Mutations in a minibinder against the interleukin-18 receptor 1 TIR domain

The starting design is an 86-residue minibinder that rests its second and fourth helices against the TIR domain of human interleukin-18 receptor 1. Nothing here is measured: both structures and outcomes are computed predictions.

Target sequence: KTYDAFVSYLKECRPENGEEHTFAVEILPRVLEKHFGYKLCIFERDVVPGGAVVDEIHSLIEKSRRLIIVLSKSYMSNEVRYELESGLHEALVERKIKIILIEFTPVTDFTFLPQSLKLLKSHRVLKWKADKSLSYNSRFWKNLLYLM

Starting binder sequence: SLEEEYKKMSSLEQYVVAFDMLDRAVNLYPNDKKKAIEILDIVVKLAYKNKYLIKALKDEVKFMAKSEKEAKEIIKYIEKKAKELN

Predicted starting complex, target first:
Amino acid sequence: KTYDAFVSYLKECRPENGEEHTFAVEILPRVLEKHFGYKLCIFERDVVPGGAVVDEIHSLIEKSRRLIIVLSKSYMSNEVRYELESGLHEALVERKIKIILIEFTPVTDFTFLPQSLKLLKSHRVLKWKADKSLSYNSRFWKNLLYLM
Amino acid sequence: SLEEEYKKMSSLEQYVVAFDMLDRAVNLYPNDKKKAIEILDIVVKLAYKNKYLIKALKDEVKFMAKSEKEAKEIIKYIEKKAKELN
Repeated sequence: KTYDAFVSYLKECRPENGEEHTFAVEILPRVLEKHFGYKLCIFERDVVPGGAVVDEIHSLIEKSRRLIIVLSKSYMSNEVRYELESGLHEALVERKIKIILIEFTPVTDFTFLPQSLKLLKSHRVLKWKADKSLSYNSRFWKNLLYLM
Repeated sequence: SLEEEYKKMSSLEQYVVAFDMLDRAVNLYPNDKKKAIEILDIVVKLAYKNKYLIKALKDEVKFMAKSEKEAKEIIKYIEKKAKELN
């Protein structure tokens, strides 16, 4: 596999949603890549948006050991659903990729998620707890590193 | 000023700035301790009111410093400076 994880998150153009972008592009790579040597594929950083983006995303997910999904209020749009459906198809039908769910902000409606992801939520969803999660020694990072 | 710009940032942006500055200070510490301490003073002045951020900075020093001795010195300095500001 070319990547240890593909990171799926929704970039928002609104200022109030900039923290999801900062988390995916700054925080995750600082810990996972810089400190622990994992290789991440992060859509905005590693993929230039273009007309055939869907096929490239599918290829990148297939080249990854994990699919990290950053769940937030913004992630529930149709654009996010497309990336999610691609990764879920690979994970559920082909059994090729392990999915890691990060609840970056509280998500009140999981009805868009396939039933199999709802079962994963009953086992483990990693909750980002803002300032409490900042330290590498926090429960959040210990759990994430265990699942990598 | 830097303090004014920092206060306008989101919580995660503040974290990123603080950690970037800390990385610079830790990397300089073996070869330019005076400059490293100047940067540490700035980092702590920005972060001292946030106990979770201070803890995260100290844990980062443990990971990034080139020796346990340097890590202990830098952590002790961060603790001293934060106490002075509170």

On binder helix 2, Leu12 and Tyr15 meet hydrophobic target residues, while Asp20 and Asp23 face a basic patch formed by target Arg30 and Lys34. Binder helix 4 runs along target Asp131 to Tyr136 and reaches target His35 and Phe36. Each variant mutates the reference, the best binder so far, and is compared with it.

Binder Ser10 hydrogen-bonds to target Glu19 from a loop, and Phe19 in helix 2 leans on target Arg30. Does S10T with F19A leave binding unchanged? No, predicted binding goes up, and this variant becomes the reference. Thr10 keeps the hydrogen bond, Ala19 only grazes the arginine, and binder Leu12 gains contact with target Ile27. Removing the bulky ring may let the helix settle, but neither mutation can be credited alone.

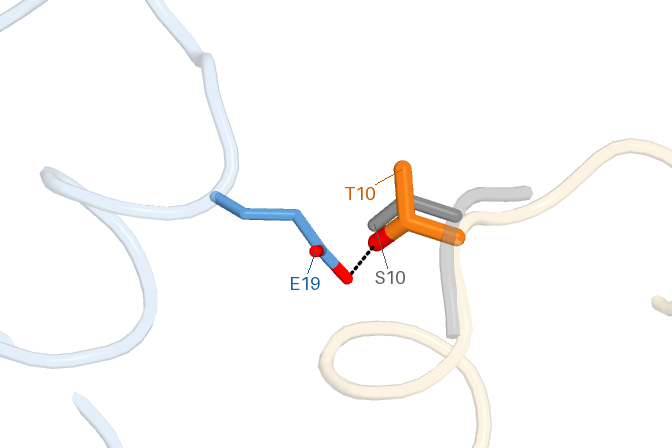
S10T beside target Glu19, with the old side chain gray, the new one orange and target residues blue. Throughout, dashed lines are the polar contacts of just the one model drawn; the text follows the consensus of the predictions, so the two can differ.

Tyr52 in binder helix 4 lies against target Asp131 and Lys132. Relative to the reference, would Y52D be expected to raise or lower binding? Lower it, most likely, so Tyr52 stays. Asp52 loses the lysine contact and puts a negative charge near target Asp131, which also loses its hydrogen bond to binder Asn50. Repulsion is a plausible cause.

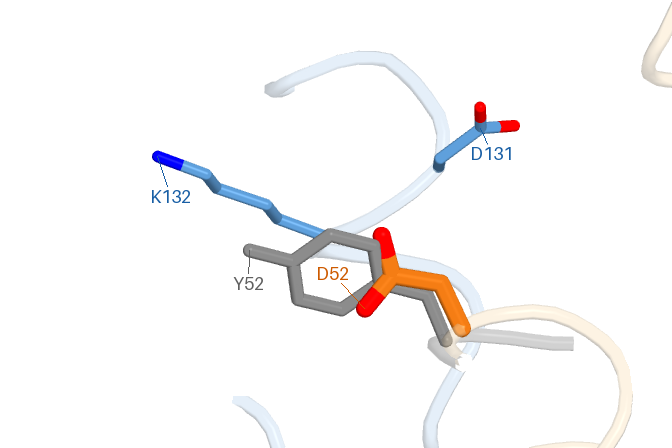
Y52D with target Asp131 and Lys132.

Binder Leu12 nestles among target Glu19, Thr22, Phe23, Ile27, Phe104 and Trp128, while Asp59 in helix 4 hydrogen-bonds to the target loop from Ser135 to Asn137. Is L12W with D59L a gain or a loss for binding? Seemingly a large loss in the prediction, and neither is kept. The binder no longer has a reliable placement. Tryptophan may overfill the pocket, and a leucine side chain cannot form hydrogen bonds, so either could be responsible.

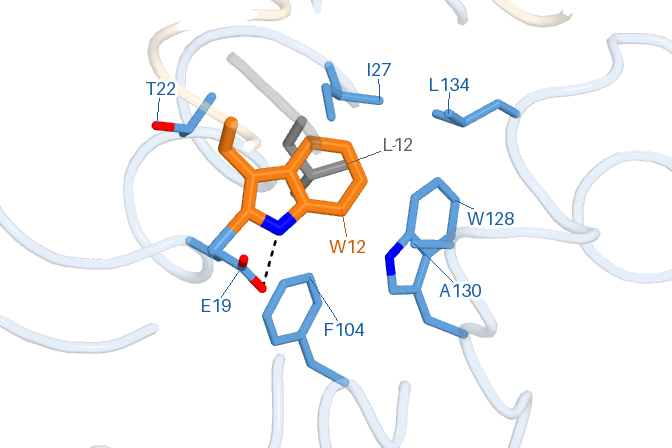
L12W among target residues including Glu19, Ile27, Phe104 and Trp128.

Glu13 in binder helix 2 only brushes target Thr22. Does E13A leave binding unchanged? Not quite: predicted binding rises slightly, and the mutation joins the reference. Ala13 is just as peripheral. Elsewhere, binder Tyr15 gains a hydrogen bond to target Tyr136 while some other contacts lapse, so any benefit is probably indirect.

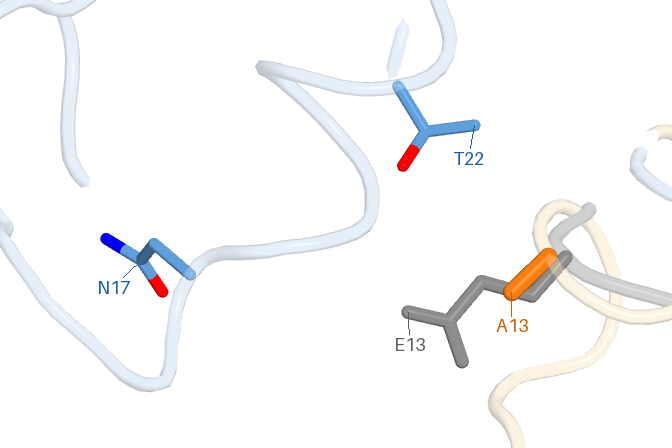
E13A with target Asn17 and Thr22.

In this updated reference, binder Tyr52 still rests on target Asp131 and Lys132. Would Y52D be expected to raise or lower binding here? Lower it, most likely, and by a wide margin, so it is set aside. The aspartate again sits near target Asp131, and binder Thr10 and Ser11 lose hydrogen bonds to target Glu19 and Asp131, respectively. Like charges appear unwelcome here in both backgrounds.

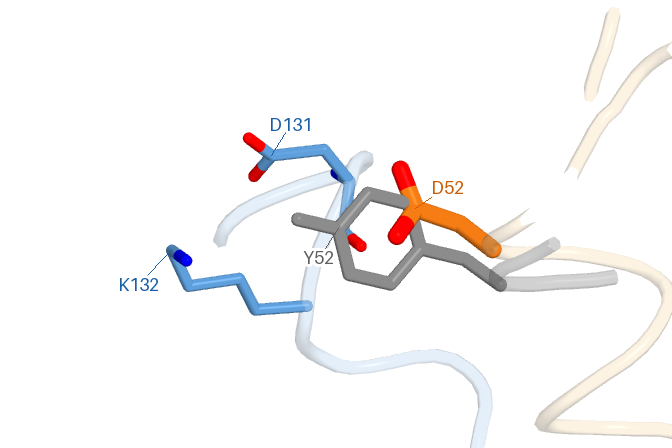
Y52D alongside target Asp131 and Lys132.

Val16 in binder helix 2 touches target Glu26, and binder Asp59 hydrogen-bonds to target Ser135 and the backbone of target Tyr136. Is V16Y with D59Y a gain or a loss? A predicted loss, and the reference stands. Tyr16 adds a hydrogen bond to target Glu26, while Tyr59 lies against target Tyr136 and Asn137 without the aspartate's bonds. Losing those may outweigh the addition, though the two effects cannot be separated.

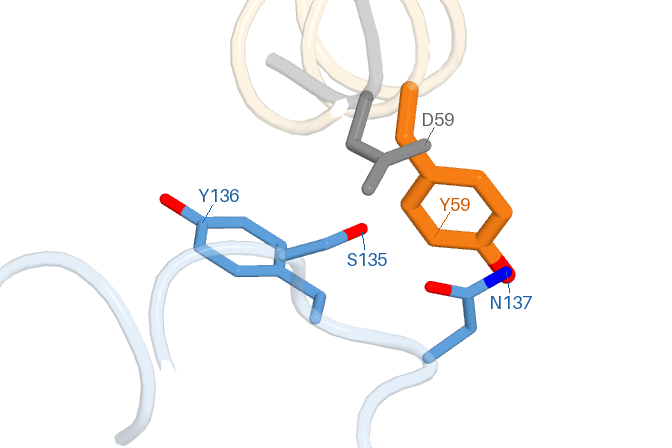
D59Y with target Ser135, Tyr136 and Asn137.

Binder Leu12 occupies the pocket lined by target Phe23 and Phe104, and binder Tyr52 covers target Asp131 and Lys132. Does L12K with Y52Q leave binding unchanged? No, predicted binding falls sharply, and both are dropped. The modelled position of the binder becomes uncertain. Burying a charge in a hydrophobic pocket would be costly, though losing the tyrosine ring may also matter.

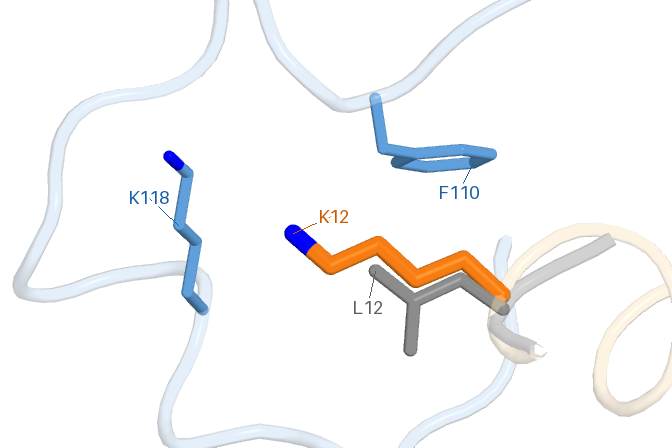
L12K with target Phe110 and Lys118, the reference binder overlaid on the variant's pose.

Met64 in binder helix 4 contacts target Lys34 and His35. Should M64S raise or lower binding relative to the reference? It is expected to lower it, so Met64 remains. Ser64 makes no lasting contact with the target, which suggests that this position needs the reach and nonpolar surface of a longer side chain.

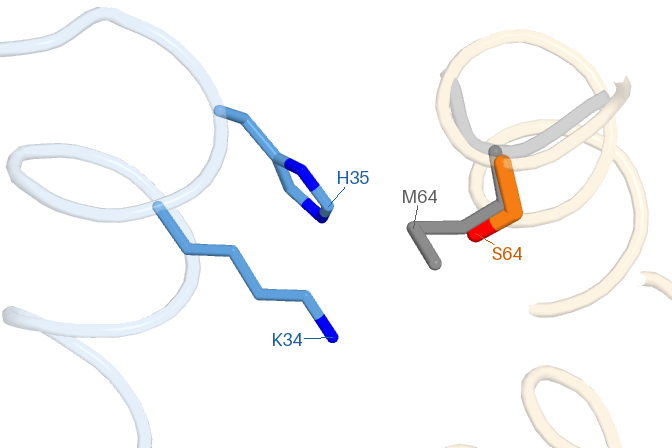
M64S with target Lys34 and His35.

Binder Asp59 holds target Ser135 and Tyr136 through hydrogen bonds. Is D59G alone a gain or a loss? A large computed loss, and it is not carried forward. Gly59 scarcely reaches target Tyr136, and binder Tyr15 also loses its hold on that residue. The missing hydrogen bonds probably matter, and flexible glycine may also destabilize the helix.

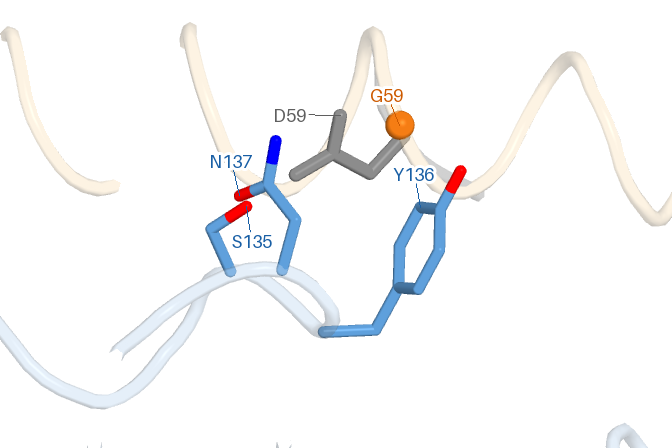
D59G with target Ser135, Tyr136 and Asn137.

Asp23 in binder helix 2 forms salt bridges with target Arg30 and Lys34. Does D23Q leave binding unchanged? No, modelled binding goes down, and the aspartate stays. Gln23 hydrogen-bonds to the lysine, but both salt bridges are gone. This basic patch seems to prefer a negative charge to a neutral polar group.

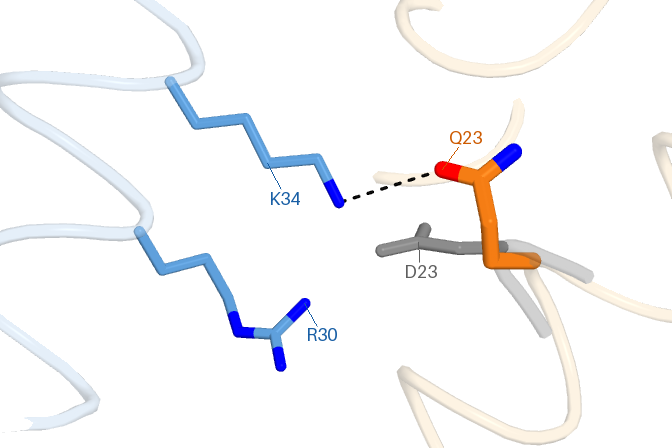
D23Q with target Arg30 and Lys34.

Ser11 in binder helix 2 hydrogen-bonds to target Asp131 and, through its backbone, to target Glu19, while Ala56 in helix 4 sits against target Leu134. Would S11K with A56K be expected to raise or lower binding? Lower it greatly, most likely, so neither is kept. No dependable bound arrangement emerges. Long, charged side chains may not fit where these small ones sit, but which is at fault is unresolved.

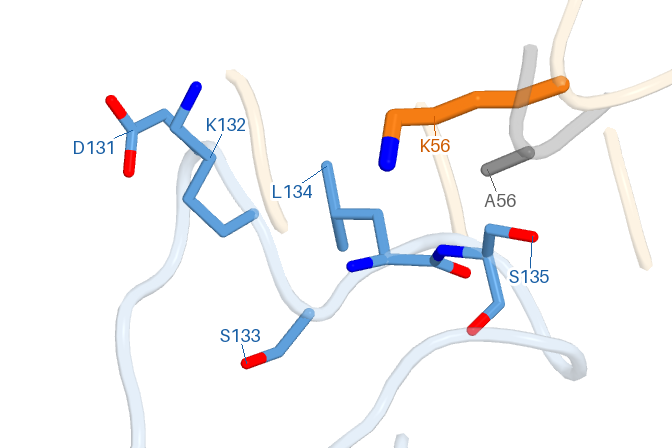
A56K beside the target stretch from Asp131 to Ser135.

Binder Tyr15 touches target Ile27, Arg30 and Leu134 and hydrogen-bonds to target Tyr136, and binder Ala56 adjoins the same leucine. Is Y15S with A56I a gain or a loss? Seemingly a heavy loss in predicted binding, leaving the reference in place. The binder cannot be positioned with confidence. Serine may leave a cavity at the center of the interface, isoleucine may crowd the target, or both.

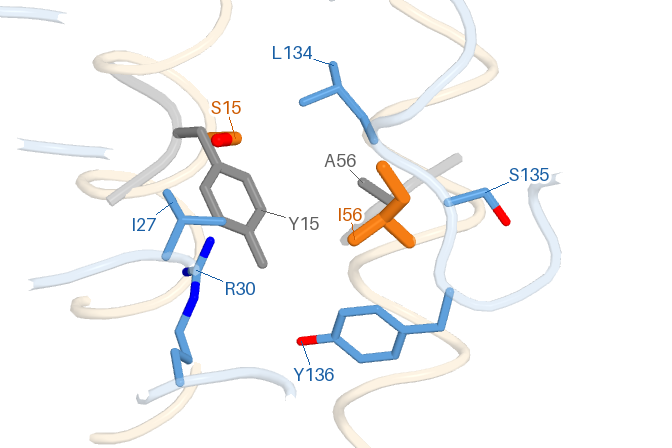
Y15S and A56I with target Ile27, Arg30, Leu134, Ser135 and Tyr136.

Glu60 in binder helix 4 makes a salt bridge with target Arg30 and hydrogen bonds with target His35 and Tyr136. Does E60Y leave binding unchanged? No, predicted binding drops, and Glu60 is retained. Tyr60 still touches those residues and hydrogen-bonds to target Arg30 and Lys34, but this apparently cannot make up for the charge pairing and the original bonds.

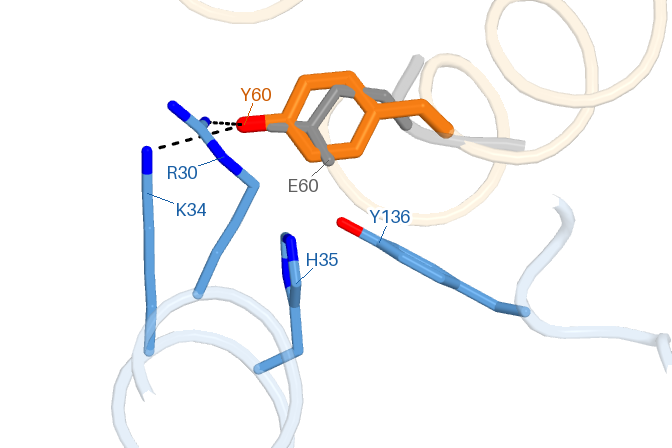
E60Y with target Arg30, Lys34, His35 and Tyr136.

Leu53 in binder helix 4 makes only glancing contact with target Leu134. Would L53H be expected to raise or lower binding? Raise it, most likely, and this variant becomes the reference. His53 just skims target Asp131 and Leu134, while binder Leu12 regains target Ile27 and binder Glu60 settles against target Arg30. A polar ring may suit this edge, but other contacts are lost, and the contacts do not clearly explain the gain.

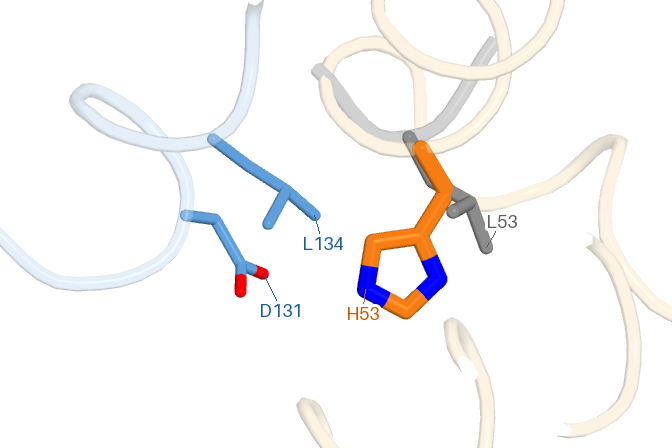
L53H with target Asp131 and Leu134.

Phe63 in binder helix 4 sits among target His35, Phe36 and Tyr136. Is F63N a gain or a loss? A predicted loss, so the phenylalanine stays. Asn63 keeps only the tyrosine contact, and a small polar amide is probably a poor substitute for a ring in this aromatic cluster.

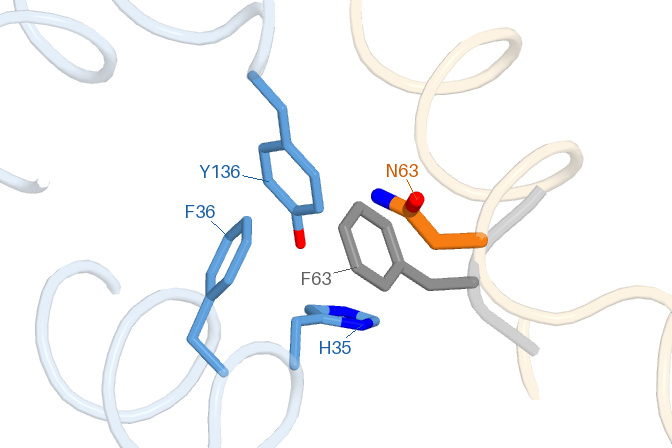
F63N with target His35, Phe36 and Tyr136.

Binder Asp59 still hydrogen-bonds to target Ser135 and the backbone of target Tyr136. Does D59N leave binding unchanged? No, computed binding goes down, and the reference holds. Although similar in size, Asn59 loses those bonds and makes only faint contact with the loop. Together with the glycine variant, this suggests that the loop favors a carboxylate, whose oxygens can both accept hydrogen bonds.

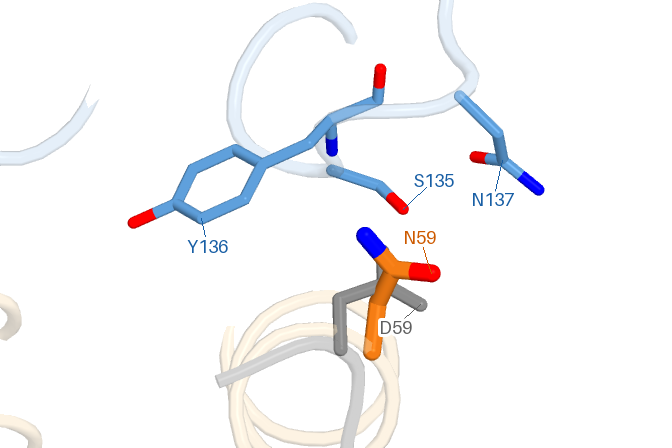
D59N with target Ser135, Tyr136 and Asn137.

The best design overall carries S10T, E13A, F19A and L53H. It is predicted to bind far better than the starting design, and its interface is modelled with confidence.

Final binder sequence: SLEEEYKKMTSLAQYVVAADMLDRAVNLYPNDKKKAIEILDIVVKLAYKNKYHIKALKDEVKFMAKSEKEAKEIIKYIEKKAKELN

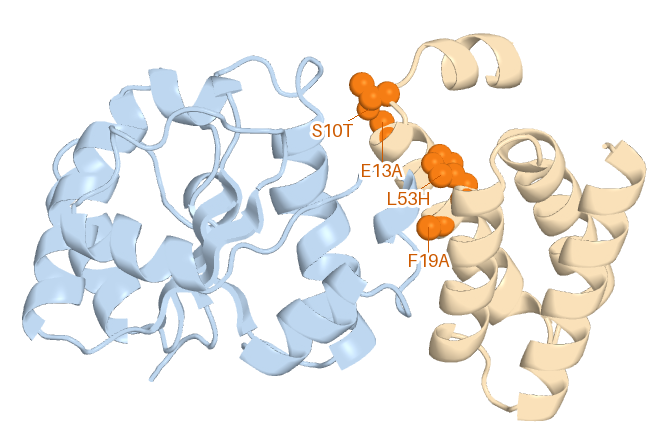
The whole final complex, with the target pale blue, the binder pale orange and the side chains that differ from the start as orange spheres.

Against this target, the predictions favor a binder with nonpolar and aromatic anchors: Tyr52 over target Asp131 and Lys132, Phe63 in the aromatic cluster and Met64 beside target Lys34 and His35. They also favor acidic side chains, with binder Asp23 and Glu60 facing the basic patch and Asp59 bonding to the target loop. Binder Asp20 pairs with target Arg30 too, but is untested. On the weaker evidence of paired mutations, they favor Leu12 in its hydrophobic pocket, Tyr15 at the center and small residues at binder positions 11, 19 and 56. At the margins, they prefer His53 and, slightly, Ala13.

The predictions argue against a negative charge at binder position 52, short polar residues at 63 or 64, and neutral replacements at 23, 59 or 60, even those that offer new contacts. More tentatively, they argue against extra bulk or a charge at 12 and 56.